Biochemist: The target is pepsin A, with this sequence: TEYFGTIGIGTPAQDFTVIFDTGSSNLWVPSIYCSSAACTNHNRFNPDKSSTYEATSETVSITYGTGSMTGILGYDTVQVGGIEDTNQIFGLSETEPSSFLYYSPFDGILGLAYPSISASGATPVFDNIWDQGLISQDLFSVYLSS

The starting minibinder is: MITIEFDDKNPKNPIVTIDDPDLEVTVLNAGQEYSESRGEPLHRAILITKDKDGDAYLIVANAPKRITIPN

In silico complex, binder last:
């Protein structure tokens, strides 16, 4: 659970370091709507600077063993593993968990688990890629940093 | 080259064959879940690979029976 990678969200891409988490299924990143110290100490997504962002009225709350986040769901294009994952639903944080994030080297979380445990029914990244036929094999790879 | 063989009777323990002695492979998770987009159960394996130079990759594979990863 300590494997990190860089993804891009939006057009032009805004880069985030995310932890790849086999225990959850949601993608979320800090957003400009979150002004806490933990959020401002990290890269934050600015939907106003993305030409492909599509807002929703849906909120999301996710609880992890290390804390929780609340925010809104939105759609945008996610660059991951050399793939342009279009129409990906993800969480834009409005609140961030405890001091854990403040000291963390990553900005957000990309869940690798199945859709059945996704908060709010949001489609996970890998499932969205596969459902749209964006890959010719049932195989997805991402370079990791540590 | 990595070959993953899935087994409906033992979905959490796929057979992983590695024919590159310099490649380290760790299976983080494996199992079977119904695929809404395909209308059928599919197996998923999540792997970490690390080569002799220390470069690491996350691999997510879905397949009904077998998949070969050319890395």
């Amino acid at each position: 659970t300590e494997y990190f990678g860089t993804i891009g969200i939006g057009t032009p891409a805004q880069d985030f370091t995310v932890i790849f988490d086999t225990g959850s299924s949601n993608l979320w990143v800090p957003s400009i709507y979150c002004s806490s110290a933990a959020c401002t100490n990290h890269n934050r997504f600015n939907p106003d600077k993305s030409s492909t962002y599509e807002a929703t009225s849906e909120t999301v709350s996710i609880t992890y063993g290390t804390g929780s986040m609340t925010g809104i769901l939105g759609y945008d294009t996610v660059q991951v593993g050399g793939i342009e994952d279009t129409n990906q639903i993800f969480g834009l944080s409005e609140t961030e968990p405890s001091s854990f994030l403040y000291y963390s080297p990553f900005d957000g979380i990309l869940g690798l688990a199945y859709p059945s445990i996704s908060a709010s029914g949001a489609t996970p990244v890998f499932d969205n890629i596969w459902d749209q036929g964006l890959i010719s094999q049932d195989l997805f790879s991402v370079y990791l940093s540590s | 080259m990595i070959t993953i063989e899935f087994d409906d009777k033992n979905p959490k323990n796929p057979i992983v064959t590695i024919d590159d002695p310099d490649l380290e492979v760790t299976v983080l998770n494996a199992g079977q879940e119904y695929s809404e987009s395909r209308g059928e159960p599919l197996h998923r394996a999540i792997l970490i690979t690390k080569d002799k130079d220390g470069d690491a990759y996350l691999i997510v594979a879905n397949a009904p029976k077998r998949i070969t990863i050319p890395n």

Structural biologist: All the structures and binding changes we discuss are computed predictions, not experimental observations.

Biochemist: What does S37A do in the binder?

Structural biologist: It comes out about level with the start in the prediction and is not kept. This loop serine hydrogen-bonds to the target's D131, whereas alanine finds no lasting partner, so that bond probably contributes little.

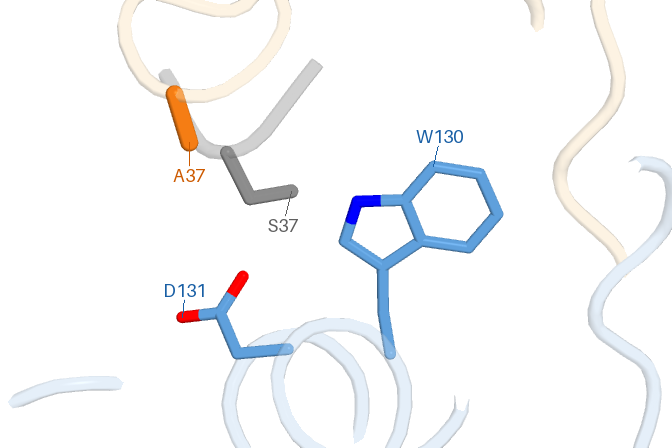
S37A near target W130 and D131, with the old side chain gray, the new one orange and target residues blue. Throughout, dashed lines are the polar contacts of just the one model drawn; the discussion ignores those that don't recur across predictions.

Biochemist: And L58Q with N62F?

Structural biologist: That variant is expected to be a weaker binder. Both positions lie on binder strand 5, which pairs with the target's backbone. L58 rests against target F20, L112 and L144, and N62 against target F126. The variant cannot be placed reliably, so its contacts are unknown. Polar glutamine may suit that greasy patch poorly, but either mutation could be responsible.

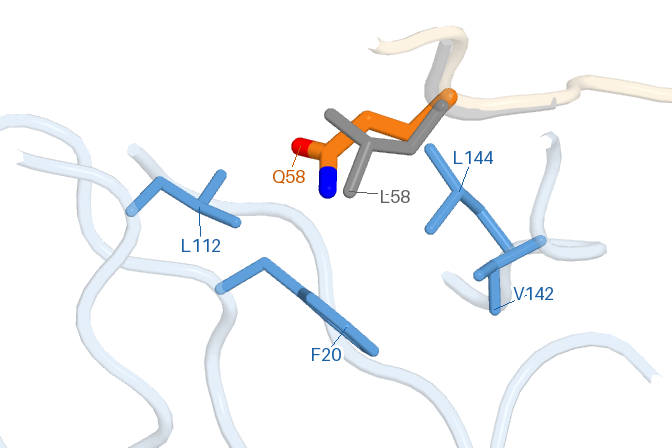
L58Q beside target F20, L112, V142 and L144.

Biochemist: What about L58F alone?

Structural biologist: It also falls behind in the prediction, again with an uncertain binding arrangement. Phenylalanine is still hydrophobic, which suggests that the patch selects for leucine's size and shape too.

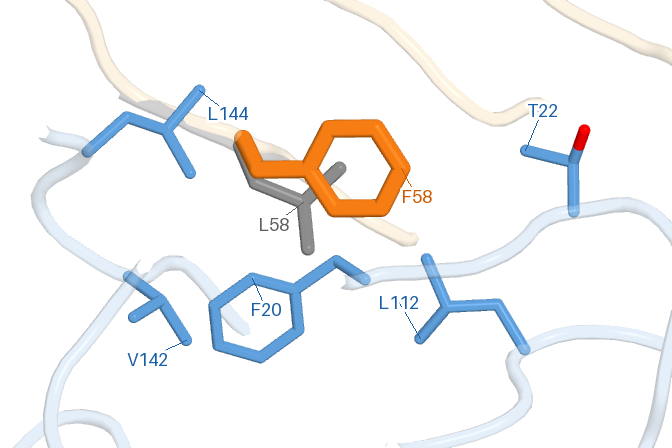
L58F among target F20, T22, L112, V142 and L144.

Biochemist: How does I46F fare?

Structural biologist: Predicted binding is essentially unchanged, so isoleucine stays. From strand 4, it touches target T22 and L112. The ring keeps L112 and exchanges T22 for F126, while binder R44 and N62 lose their packing against F126. The gains and losses may cancel.

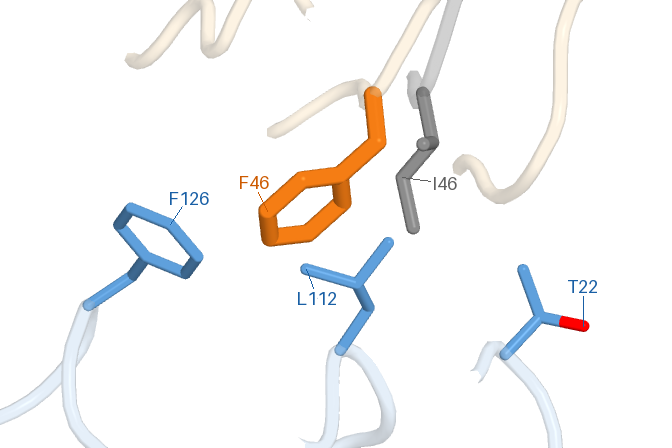
I46F with target T22, L112 and F126.

Biochemist: What happens with R44K?

Structural biologist: The prediction is roughly a tie, and arginine remains. On strand 4, R44 lies against target Y114 and F126 and forms a salt bridge with D127. Lysine keeps both aromatic neighbors and trades the bridge for a hydrogen bond to the target's L112 backbone. Another long, positive side chain seems able to serve here.

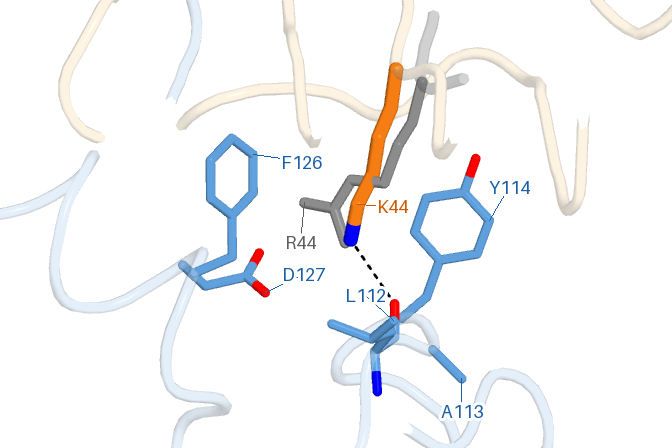
R44K with target L112, A113, Y114, F126 and D127.

Biochemist: And S37I together with I48Q?

Structural biologist: The pair comes out behind in the prediction. I37 gives up the hydrogen bond to target D131, and Q48, on strand 4, keeps target Y3 but loses L144. Since S37A tolerates losing that bond, I suspect the polar glutamine, although the two mutations are not separated.

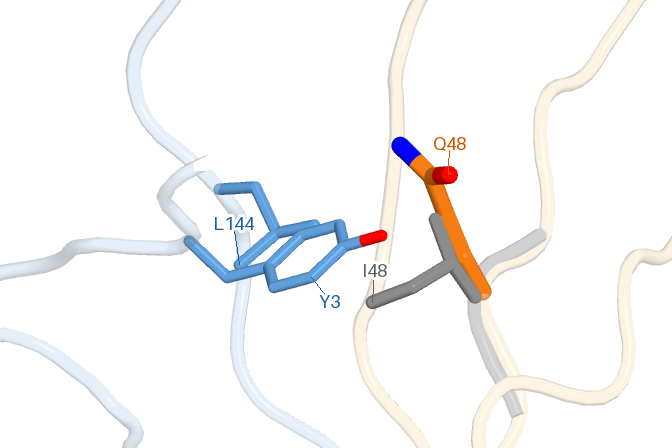
I48Q beside target Y3 and L144.

Biochemist: What does E33W do?

Structural biologist: It is expected to be a stronger binder and becomes the best design so far. The glutamate on strand 3 touches target Y114 and hydrogen-bonds to S116. Tryptophan lies against both Y114 and P115, whose rings plausibly suit its broad face. Elsewhere, binder N29 and R44 gain hydrogen bonds to the target backbone at T22 and A113, while G31 loses its bond to Y114, so some of the benefit may be indirect.

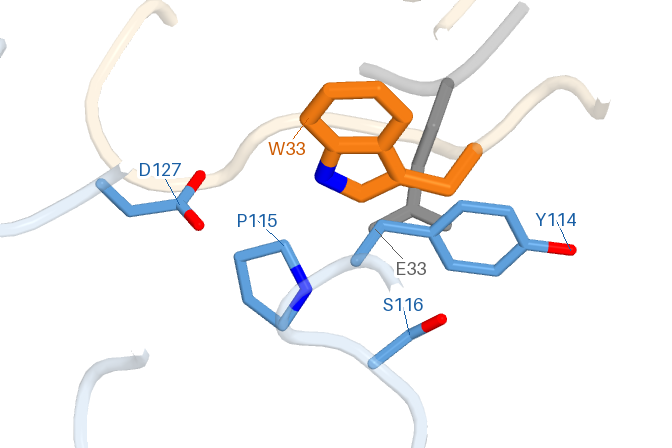
E33W with target Y114, P115, S116 and D127.

Biochemist: With W33 in place, what about Y57V and N62L?

Structural biologist: This variant trails in the prediction. On strand 5, valine still touches target Y143. Leucine adds contact with target W130 and keeps the backbone pairing with D138, but cannot make the side-chain hydrogen bond that N62 now offers D138. Binder W33 also slips off target P115. These losses may outweigh the added packing, though neither mutation can be singled out.

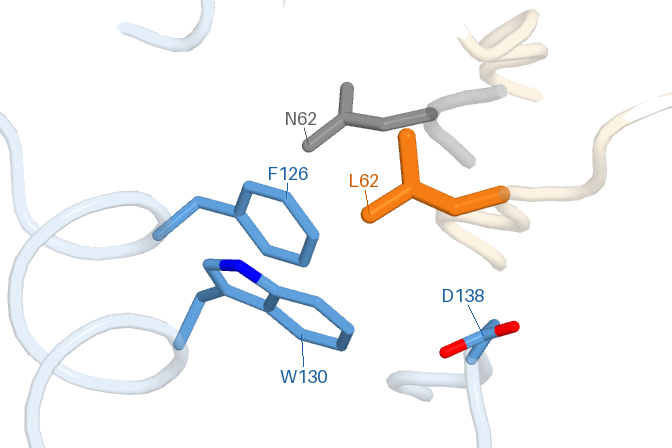
N62L near target F126, W130 and D138.

Biochemist: How about R44W?

Structural biologist: Weaker binding is expected. In the best design so far, arginine hydrogen-bonds to the target backbone at L112 and A113, bridges to D127 and leans on Y114 and F126. Tryptophan retains only Y114. A rigid, neutral ring apparently cannot replace that polar network.

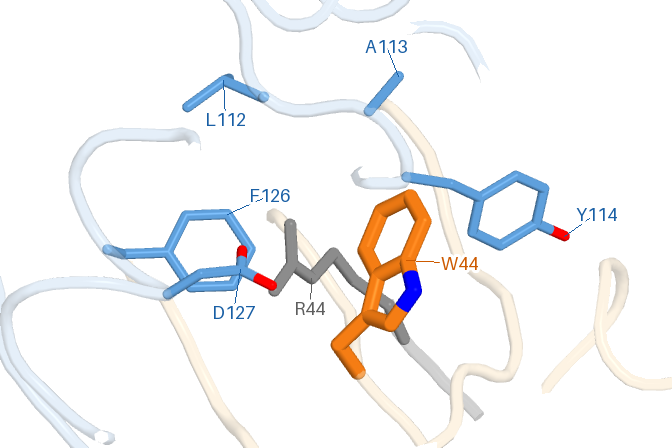
R44W with target L112, A113, Y114, F126 and D127.

Biochemist: And I59V?

Structural biologist: It makes no real difference to the prediction and is set aside. Although it sits on strand 5, isoleucine only grazes target F140 and S141. Valine brushes those and L139, so there is probably little packing to lose.

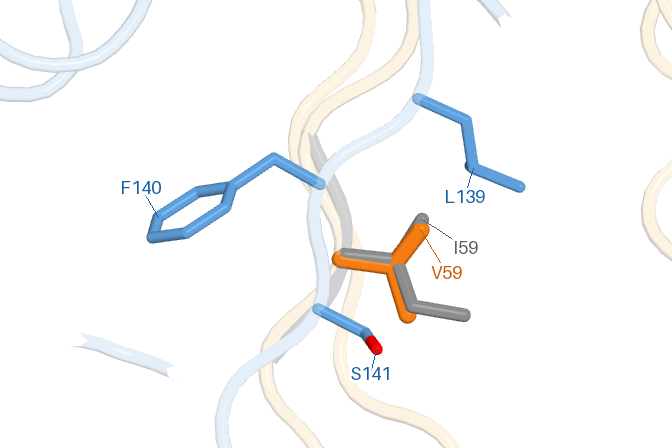
I59V alongside target L139, F140 and S141.

Biochemist: What comes of A56E?

Structural biologist: It comes out ahead in the prediction and is carried forward. Alanine, early in strand 5, touches target L144 and pairs with its backbone. Glutamate loses the packing but keeps the pairing, and adds backbone and side-chain hydrogen bonds to target S145. Extending the bonding along the strand may explain the gain.

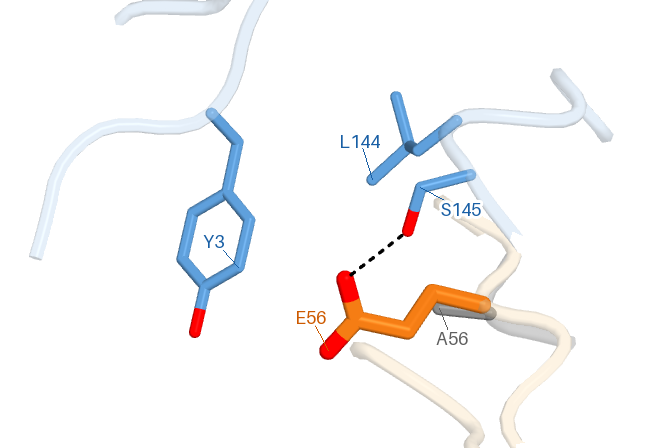
A56E near target Y3, L144 and S145.

Biochemist: What about I46L plus I48L?

Structural biologist: That is expected to be a much weaker binder. The leucines keep the same target partners, T22 and L112 for position 46 and Y3 for 48, while binder E56 loses its bonds to target S145. The contacts hardly explain so large a drop. Isoleucine branches close to the backbone and favors strands, so it may support strand 4 better.

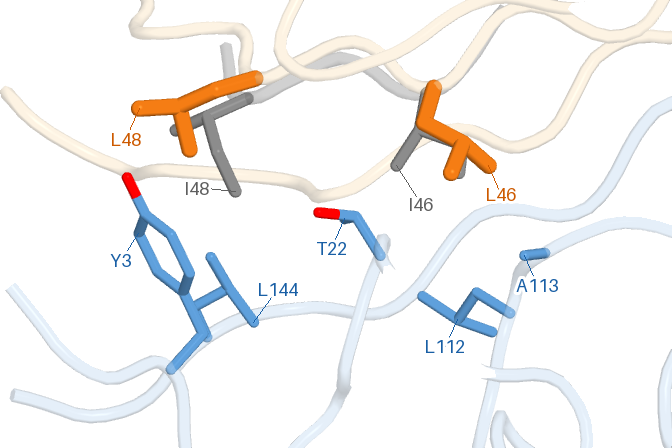
I46L and I48L with target Y3, T22, L112, A113 and L144.

Biochemist: And E40Q with Y57E?

Structural biologist: Together they move ahead in the prediction, and both are kept. Position 40, on strand 4, has no persistent target contact before or after. Position 57 swaps packing against target Y143 for packing and a hydrogen bond with S141, whose hydroxyl suits a carboxylate. That bond may help, as may removing the charge at 40. Binder E56 loses its bonds to target S145 here too, so they seem dispensable.

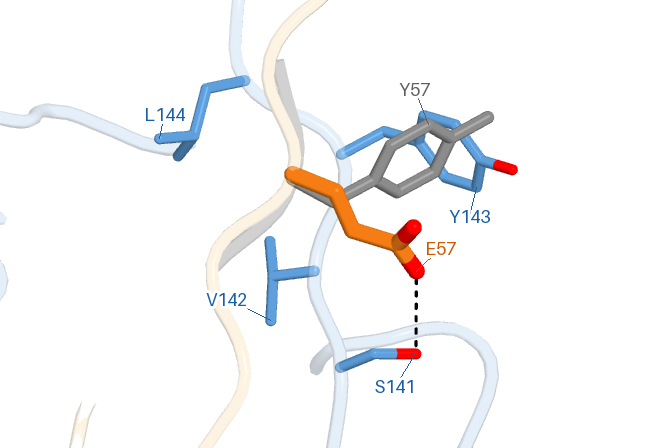
Y57E beside target S141, V142, Y143 and L144.

Biochemist: How do L28A and R44A fare together?

Structural biologist: They fall far behind in the prediction. L28, on strand 3, normally covers target Y3 and T22, while R44 ties the target's L112 and A113 to D127. No dependable arrangement emerges for the variant. Alanines are presumably too short for either job, but I cannot divide the loss between them.

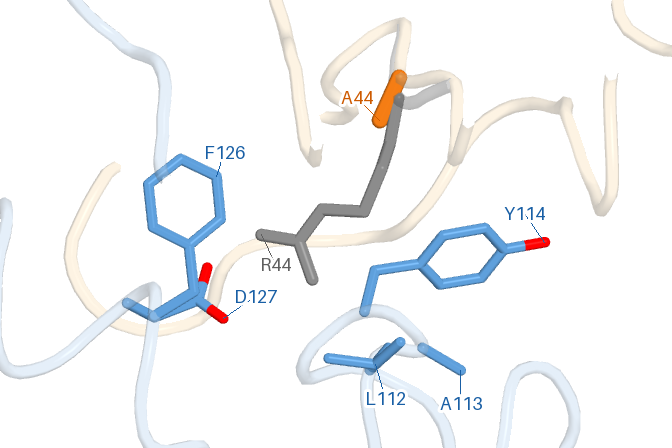
R44A, with the variant overlaid on the earlier design's pose, near target L112, A113, Y114, F126 and D127.

Biochemist: What does R38L do?

Structural biologist: A weaker binder is expected. This loop arginine now rests on target W130 and forms a salt bridge with D138. Leucine holds neither, and neighboring binder S37 loses its bond to target D131. Reach and positive charge both appear useful here.

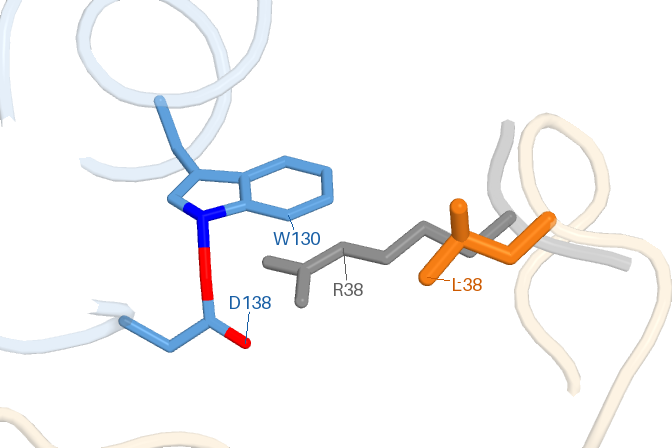
R38L with target W130 and D138.

Biochemist: And R44E?

Structural biologist: The prediction puts it far behind. Glutamate keeps only target Y114, losing the backbone hydrogen bonds, the F126 contact and the salt bridge. It also brings negative charge near target D127, and repulsion could explain why the setback is so large.

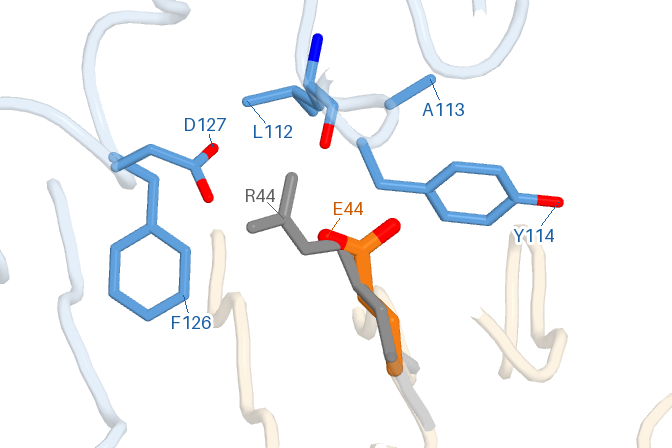
R44E with target L112, A113, Y114, F126 and D127.

Biochemist: What about E56H with T68I?

Structural biologist: This variant is expected to be a stronger binder and becomes the best design so far. Histidine preserves glutamate's backbone pairing and packing with target L144. On strand 6, position 68 loses a backbone hydrogen bond to target Q137 and now only skims it. Binder R44 gains packing against target A113, while binder L58 loses L144. These contacts do not clearly explain the improvement or show which mutation supplies it.

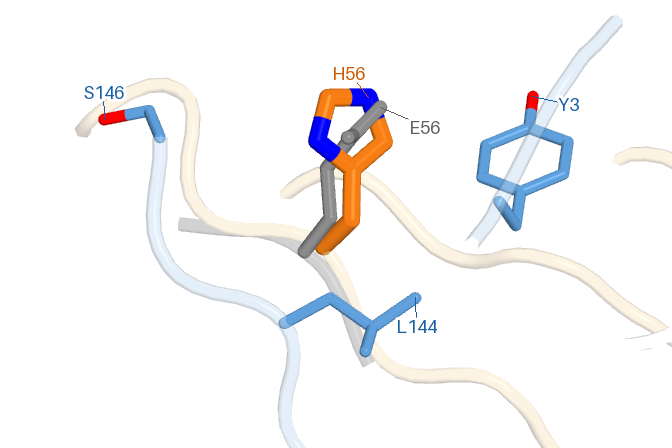
E56H near target Y3, L144 and S146.

Biochemist: And Q32R with W33D?

Structural biologist: They come out behind in the prediction. On strand 3, position 32 scarcely reaches target Y114 in either form. Aspartate at 33 touches Y114 and hydrogen-bonds to target S116, much like the original glutamate, but loses tryptophan's packing against P115 and S116. Given the result for E33W alone, losing the ring is the likelier cause.

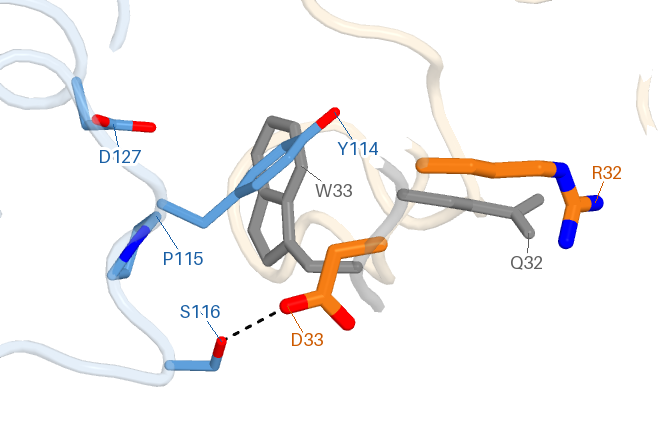
W33D and Q32R with target Y114, P115, S116 and D127.

Biochemist: Which design is best overall?

Structural biologist: The one carrying E33W, E40Q, A56H, Y57E and T68I relative to the start. It is expected to be a much stronger binder than the starting design, and its interface is predicted with confidence.

Its sequence is: MITIEFDDKNPKNPIVTIDDPDLEVTVLNAGQWYSESRGQPLHRAILITKDKDGDHELIVANAPKRIIIPN

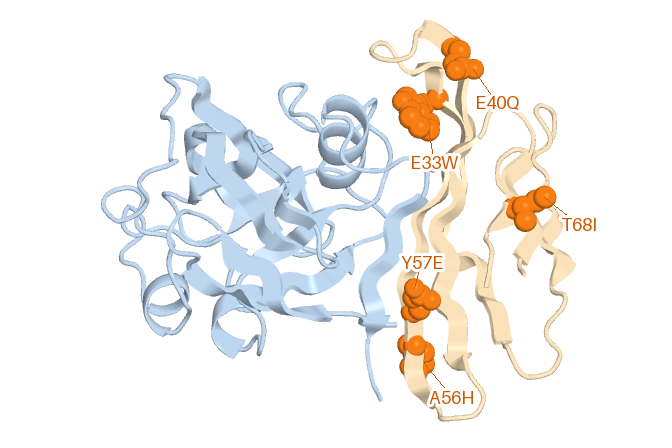
The whole final complex, with the target pale blue, the binder pale orange and side chains that differ from the start as orange spheres.

Biochemist: So what does this target want from a binder?

Structural biologist: The predictions favor a strand whose positions 56, 58, 60 and 62 pair with the target backbone at L144, V142, F140 and D138. Around it, binder L28, I46, I48, L58 and V60 cover a largely hydrophobic surface formed by target Y3, F20, T22, L112 and F126.

They also favor tryptophan at 33 against target Y114 and P115, a long positive side chain at 44 near target D127, and arginine at 38 reaching target W130 and D138. Histidine at 56 and glutamate at 57 fit, though each arrives with a second mutation. Positions 37 and 59 tolerate a smaller side chain.

They argue against glutamine or phenylalanine at 58, glutamate or tryptophan at 44, an acid at 33, leucine at 38, and replacing both isoleucines at 46 and 48 with leucine.